# Mutating a minibinder against cingulin

The target is cingulin, from Streptococcus, possibly a single domain of it.

Target sequence: MGKLDSNEDKLSNSKRDLEKLEDDYHHKTMAISNKFFELEDKRTEFETMLQETYEATSYNLRQDENINEESFMTMNHIIDAFQSDFDTEYTKEKRRLTALEEETNQKYSKKRQLLEEKIDHLMSERRDYGNPW

Starting binder: SSLLEKLEKALERVKELKEAGKGRKRSLDAAEKLLEAAIKVAKEKGIDGEEEEEEEDDDDDDDDDEEIKQARIWLKKVYKLVIAYIDFFEEAQ

Co-folded model of the target and the binder:
Amino acid sequence: MGKLDSNEDKLSNSKRDLEKLEDDYHHKTMAISNKFFELEDKRTEFETMLQETYEATSYNLRQDENINEESFMTMNHIIDAFQSDFDTEYTKEKRRLTALEEETNQKYSKKRQLLEEKIDHLMSERRDYGNPW
Amino acid sequence: SSLLEKLEKALERVKELKEAGKGRKRSLDAAEKLLEAAIKVAKEKGIDGEEEEEEEDDDDDDDDDEEIKQARIWLKKVYKLVIAYIDFFEEAQ
């Protein structure tokens, strides 16, 4: 196999690798974006459930023979516990996704740069083969 | 499966998490208390059958029928809240 044929094979493989890199990056960033969307949906859904449960509990407490401040204070403590724990886990997961996104972007940038440099080198070599100066 | 059965199953799931030391004690204690109250109400009011999910009817309801409808809504919301809480923490782990 002559040098020009081997160079063309390497160039073709490198361009194919670049396409795979772009596809993989797009897939990963879309998956991360979907997880951010799902996290925000879960936050909204959970906060709605908390509010509706509080309202339903208040209504049912008023239907009982005794409505007192201790019952409402107990419900408020329950709601606070759920809200506090959910906020903590929400913040932790949001930070995890942010770090994952940053890592994904950095790895992509490094791999793309190296692959583009390889392609540029191979194209320069090919030009030299056609003009051995 | 009936609403009462769902509530009792959720309570067992919360107790198992507490005994395993998983999750957050404050919130699991709160979930247990809320579920126990819901189960007590379900038994006292005879809410044992599965109810179709329907919007509350604005038609002419007497006070006893409305009270049962609102209690059933409350029991469903308690169940969904506790399950959402448990599932969220299990998925986050």
């Amino acid at each position: 196999m002559g040098k020009l044929d081997s160079n063309e094979d390497k160039l073709s493989n490198s361009k194919r690798d670049l396409e795979k890199l772009e596809d993989d990056y797009h897939h990963k960033t879309m998956a991360i974006s979907n997880k951010f969307f799902e996290l925000e949906d879960k936050r909204t859904e959970f906060e709605t459930m908390l509010q509706e449960t509080y309202e339903a509990t208040s209504y049912n407490l008023r239907q009982d023979e005794n409505i007192n401040e201790e019952s409402f204070m107990t419900m408020n403590h329950i709601i606070d516990a759920f809200q506090s724990d959910f906020d903590t886990e929400y913040t932790k997961e949001k930070r995890r996704l942010t770090a994952l996104e940053e890592e994904t972007n950095q790895k992509y940038s490094k791999k793309r740069q190296l692959l583009e440099e390889k392609i540029d080198h191979l194209m320069s070599e090919r030009r030299d083969y056609g003009n051995p100066w | 499966s009936s609403l009462l059965e769902k509530l009792e199953k959720a309570l067992e799931r919360v107790k198992e998490l507490k005994e395993a030391g998983k999750g957050r004690k404050r919130s699991l204690d709160a979930a247990e208390k809320l579920l126990e109250a819901a189960i007590k109400v379900a038994k006292e009011k005879g809410i044992d059958g599965e109810e179709e999910e329907e919007e509350e009817d604005d038609d002419d309801d007497d006070d006893d029928d409305e009270e049962i409808k609102q209690a059933r809504i409350w029991l469903k919301k308690v169940y969904k809240l506790v399950i959402a809480y448990i599932d969220f923490f299990e998925e986050a782990q």

Every structure and every effect on binding described here is a computed prediction, not a measurement.

## Trial 1

Is the binder mutation A84V bad news for binding?

Result: No, the prediction is neutral. Alanine and valine, on binder helix 3, both rest against target M49, so the extra bulk finds no new partner. The starting binder remains the working design.

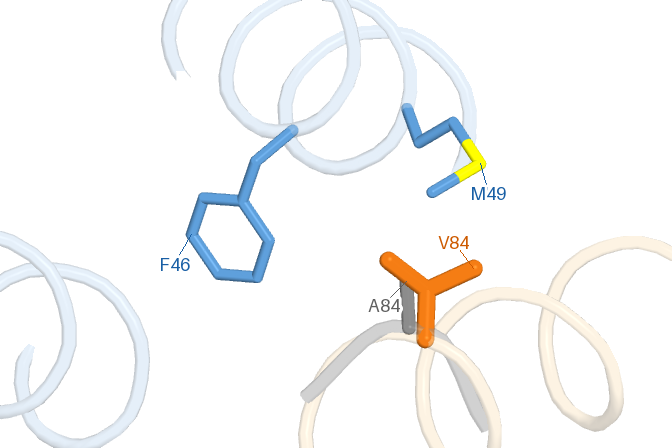
A84V, with the old side chain in gray, the new one in orange, and target F46 and M49 in blue. The close-ups each come from a single predicted structure, whose polar contacts are dashed; a bond that most other predictions lack is treated as absent in the text.

## Trial 2

How does L81M fare against the working design?

Result: It is predicted to fare worse. Binder L81 nestles among target F46, M49, L50, T53 and F82. The variant cannot be placed reliably, but branched leucine may fill this greasy patch better than flexible methionine.

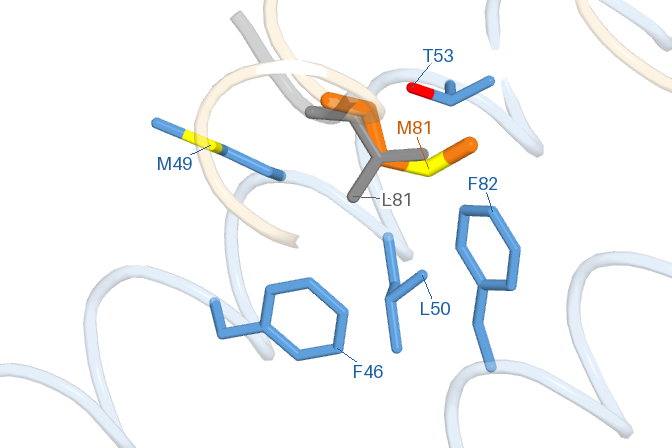
L81M among target F46, M49, L50, T53 and F82.

## Trial 3

What does L34D/F88V do to affinity?

Result: It sharply lowers predicted affinity. Binder L34 touches target I78, while binder F88 spans target L39, K42, F86 and E89. The variant has no dependable pose. A charge beside isoleucine, the loss of a broad ring, or both could be responsible.

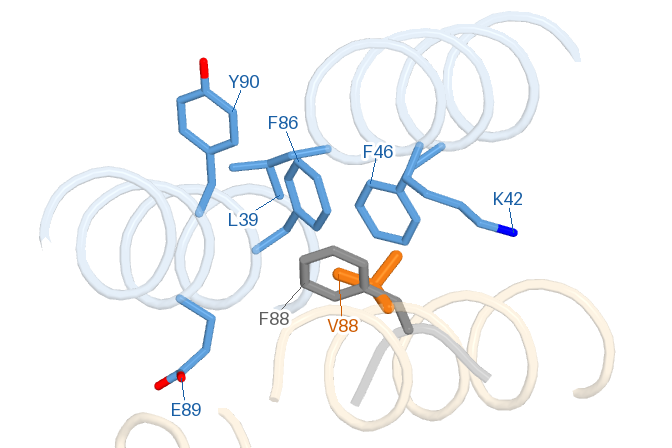
F88V with target L39, K42, F86 and E89.

## Trial 4

True or false: L34Y changes binding very little.

Result: True, as modelled. Tyrosine keeps leucine's contact with target I78, reaches target T53 and hydrogen-bonds to target T57. These additions bring no clear benefit, and the working design keeps leucine.

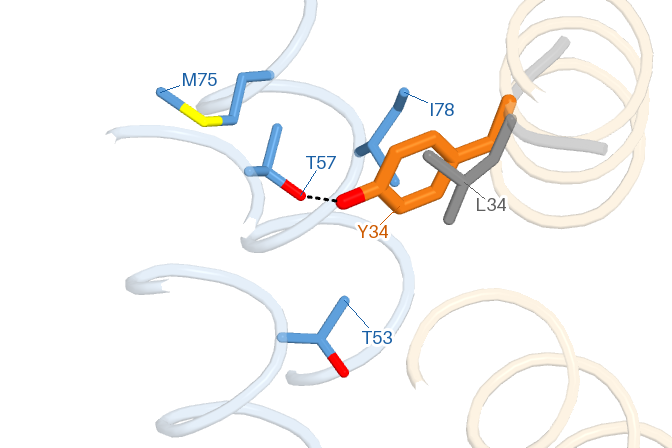
L34Y with target T53, T57, M75 and I78.

## Trial 5

Is K77M bad news for binding?

Result: Yes, predicted binding suffers. Binder K77, on helix 3, forms a salt bridge with target E52. Methionine has similar reach but no charge, which probably explains the loss, although its placement is uncertain.

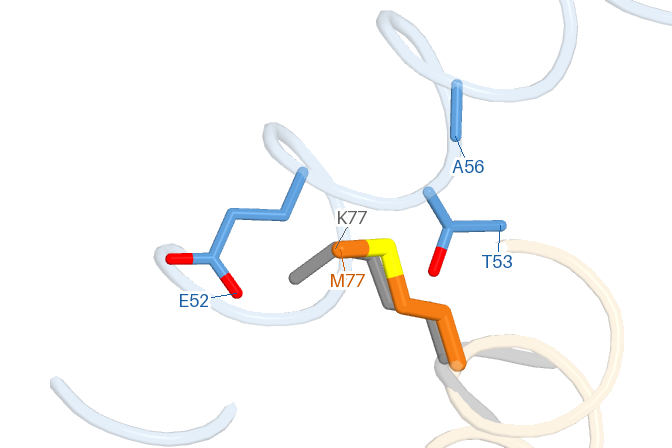
K77M beside target E52, T53 and A56.

## Trial 6

How does S27E compare with the working design?

Result: It fares far worse in the prediction. Binder S27, on helix 2, hydrogen-bonds to target D85 and the backbone of target A81. No trustworthy pose emerges for glutamate, which plausibly crowds this spot and repels the aspartate.

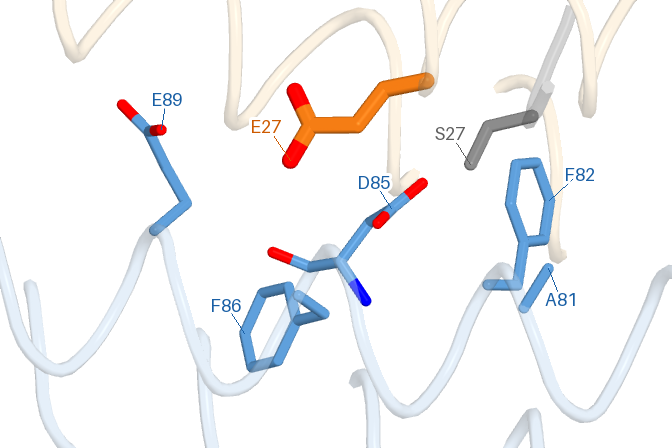
S27E near target A81, F82 and D85.

## Trial 7

What does R24H/A30I do to affinity?

Result: It lowers computed affinity. Binder R24, in a loop, forms a salt bridge with target E89, and binder A30, on helix 2, lies against target I78 and F82. Isoleucine may be too bulky there, but with paired mutations and an uncertain pose, neither can be singled out.

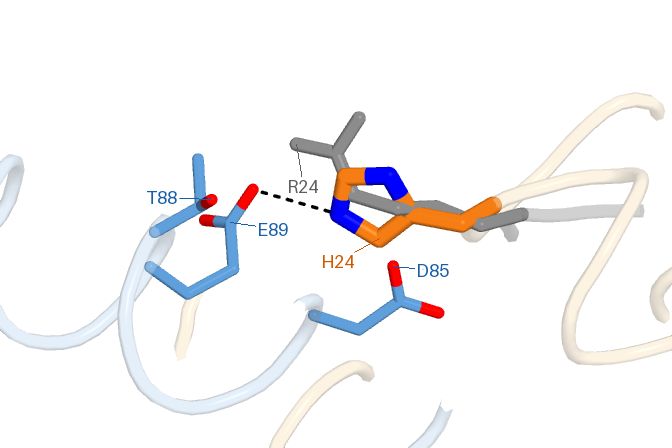
R24H near target D85, T88 and E89.

## Trial 8

True or false: Y85L makes little difference to binding.

Result: False; predicted binding improves greatly. Binder Y85, on helix 3, touches target F46 and hydrogen-bonds to target D85. Leucine gives up that bond and sits against target F46 and F82, suggesting that a compact hydrophobic fit between the rings matters more. Elsewhere, binder F88 gains target Y90. Y85L joins the working design.

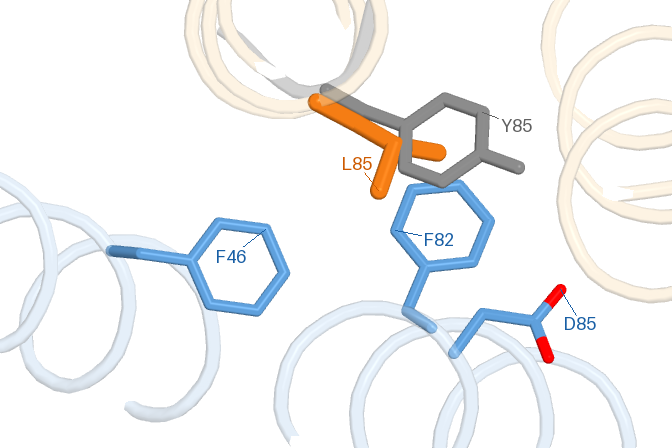
Y85L with target F46, F82 and D85.

## Trial 9

Is A30V bad news for binding?

Result: Yes, binding is expected to weaken. Valine meets target I78 and F82 just as alanine does, and binder R26 and S27 even gain polar contacts. The contacts do not explain the decline, though space here may be tight.

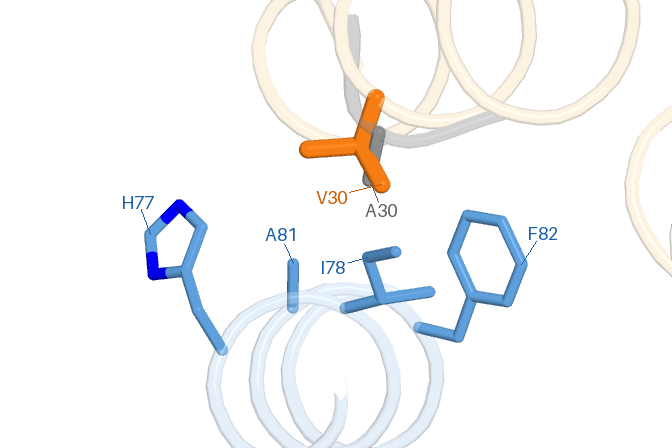
A30V facing target H77, I78, A81 and F82.

## Trial 10

How does V82I fare against the working design?

Result: Its modelled binding is worse. Either side chain reaches from binder helix 3 to target F82. However, binder R24 loses a salt bridge to target D85 and binder F88 loses target Y90, so the larger residue may nudge the interface.

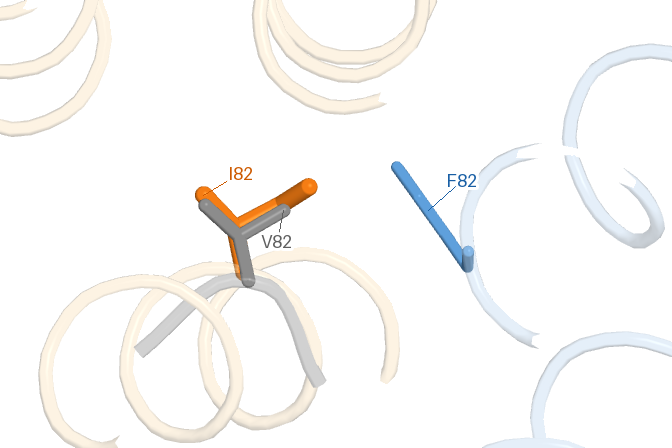
V82I beside target F82.

## Trial 11

What does A31V do to affinity?

Result: Predicted affinity falls steeply. Binder A31, on helix 2, sits against the ring of target F82. The variant finds no convincing pose, perhaps because there is room for little more than a methyl group.

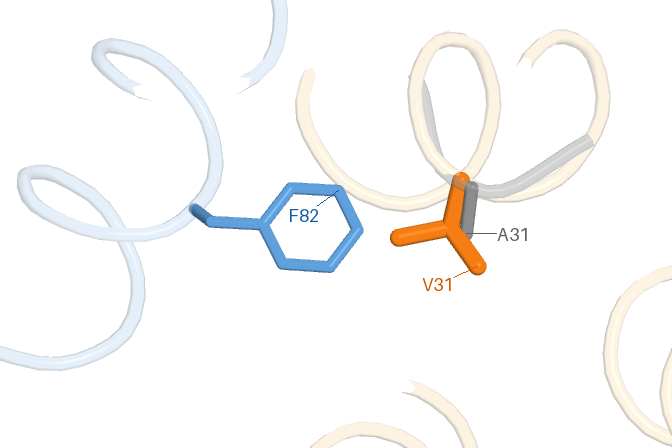
A31V laid onto the earlier design's pose, beside target F82.

## Trial 12

True or false: R24K/E91Q changes binding very little.

Result: False; computed binding deteriorates badly. In the working design, binder R24 forms salt bridges with target D85 and E89, as binder E91 does with target K42. The mutations reshape one charged group and neutralize the other, but the variant's pose is uncertain and their effects cannot be separated.

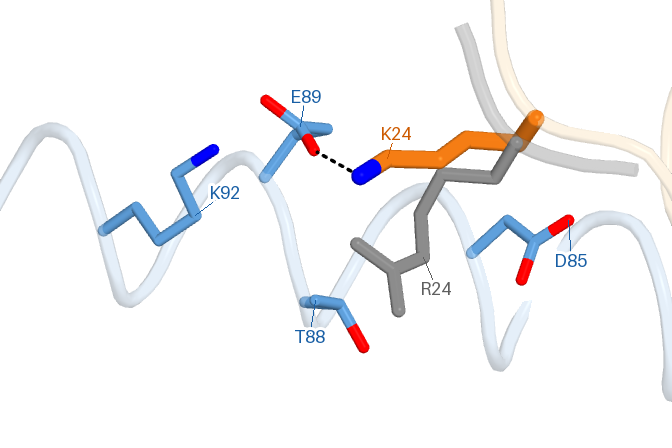
R24K near target D85, T88, E89 and K92.

## Trial 13

Is R24G/K80M bad news for binding?

Result: No, good news: predicted binding rises. Glycine gives up arginine's salt bridges, while binder R26 gains a backbone hydrogen bond to target D85. Methionine, on helix 3, only grazes target M49, as lysine does. A freer loop or a less polar helix surface might help, but neither is isolated. Both mutations are carried forward.

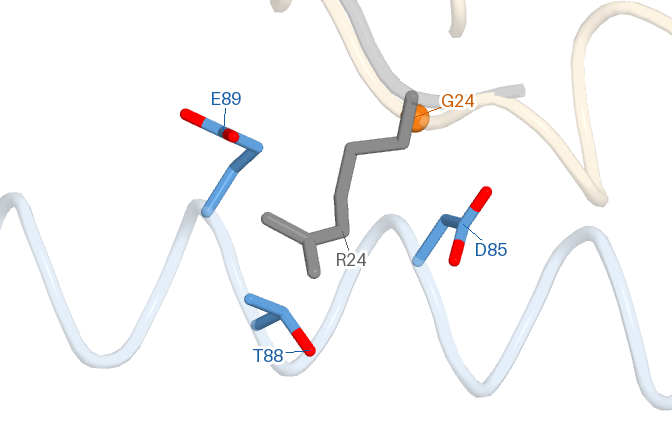
R24G near target D85, T88 and E89.

## Trial 14

How does L34R compare with the working design?

Result: It is predicted to fare far worse. Binder L34, on helix 2, now only brushes target I78 and F82. The variant cannot be positioned with confidence, but a charge is probably unwelcome beside these hydrophobic residues.

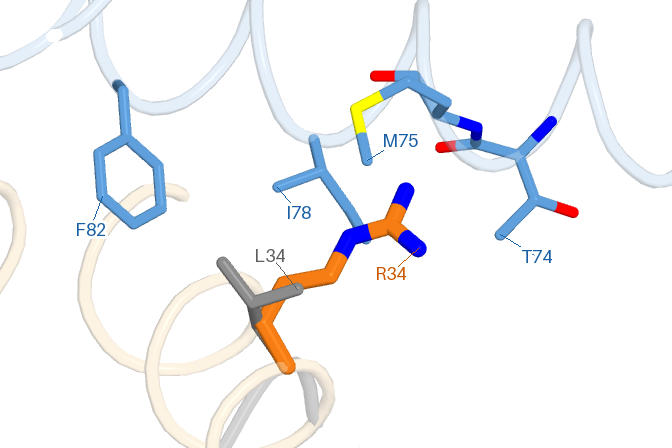
L34R laid onto the earlier design's pose, with target T74, M75, I78 and F82.

## Trial 15

What does K25M do to affinity?

Result: Nothing meaningful; expected affinity holds steady. Lysine and methionine at this helix 2 position both scarcely reach target D85, so there seems little to gain or lose. Lysine stays.

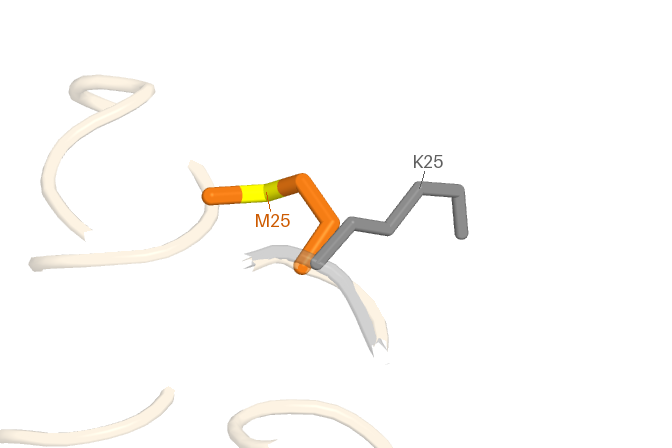
K25M, with no target residue close enough to be drawn.

## Trial 16

True or false: V82T makes little difference to binding.

Result: False; modelled binding weakens. Threonine retains valine's contact with target F82, but binder F88 loses target Y90. The two side chains are similar in shape, so a hydroxyl may simply suit the aromatic neighbor less than a methyl does.

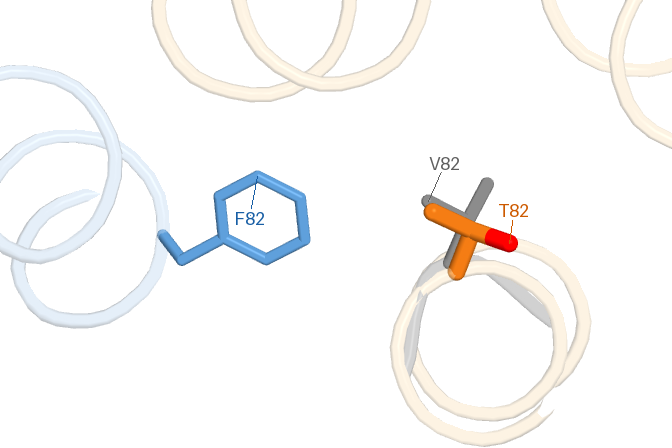
V82T beside target F82.

## Trial 17

Is E91Y bad news for binding?

Result: No, binding is predicted to improve. Binder E91, near the end of helix 3, has a salt bridge to target K42. Tyrosine instead lies along target E38, L39, K42 and E93 and hydrogen-bonds to the backbone of target K35. That broader contact probably outweighs the lost charge pair. E91Y joins the working design.

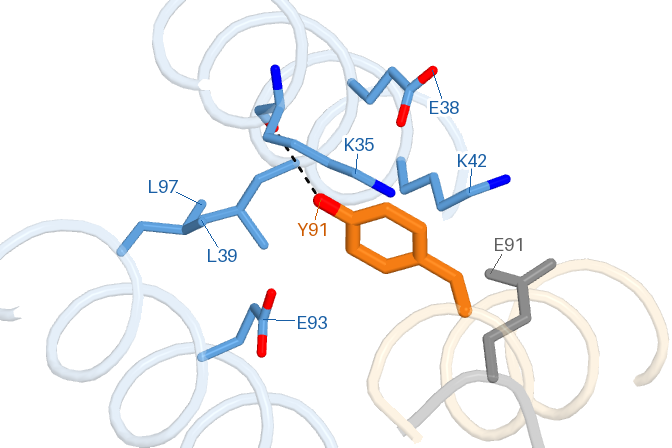
E91Y among target K35, E38, L39, K42 and E93.

## Trial 18

How does G24K fare against the working design?

Result: About equally, by prediction. Glycine hardly meets the target, whereas lysine touches target D85 and forms a salt bridge with target E89. Binder R26 loses its backbone hydrogen bond to target D85, possibly offsetting the gain. Glycine stays.

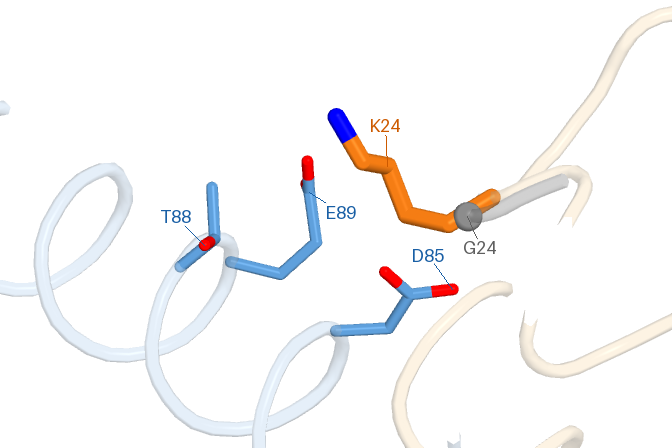
G24K near target D85, T88 and E89.

## Which design comes out best?

The best design carries R24G/K80M/Y85L/E91Y. It is predicted to bind far better than the starting binder, with a confidently modelled interface.

Final binder: SSLLEKLEKALERVKELKEAGKGGKRSLDAAEKLLEAAIKVAKEKGIDGEEEEEEEDDDDDDDDDEEIKQARIWLKKVYMLVIALIDFFEYAQ

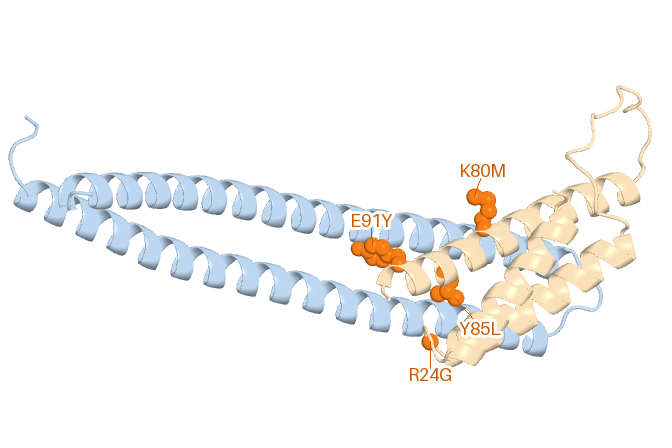
The final complex, with the target in pale blue, the binder in pale orange, and side chains that differ from the start as orange spheres.

## What does this target want from a binder?

The predictions favor a closely fitted hydrophobic center around target F46 and F82. On the binder, that means leucine over methionine at 81, leucine over tyrosine at 85, and valine over isoleucine or threonine at 82. Where helix 2 faces target I78 and F82, they favor alanine at binder 30 and 31; even valine is costly, especially at 31.

Toward the end of helix 3, the favored design spreads aromatic F88 and Y91 across target L39, K42 and their neighbors, although F88 is never tested alone. Polar contacts appear useful in particular places: positively charged binder K77 opposite target E52, and small binder S27 hydrogen-bonding to target D85. Binder G24 and M80 are favored as a pair, and a salt bridge from position 24 seems dispensable.

The predictions argue against glutamate at binder 27 and against charge at binder 34, where tyrosine is tolerated, arginine is very damaging, and aspartate appears only in a pair that fares far worse.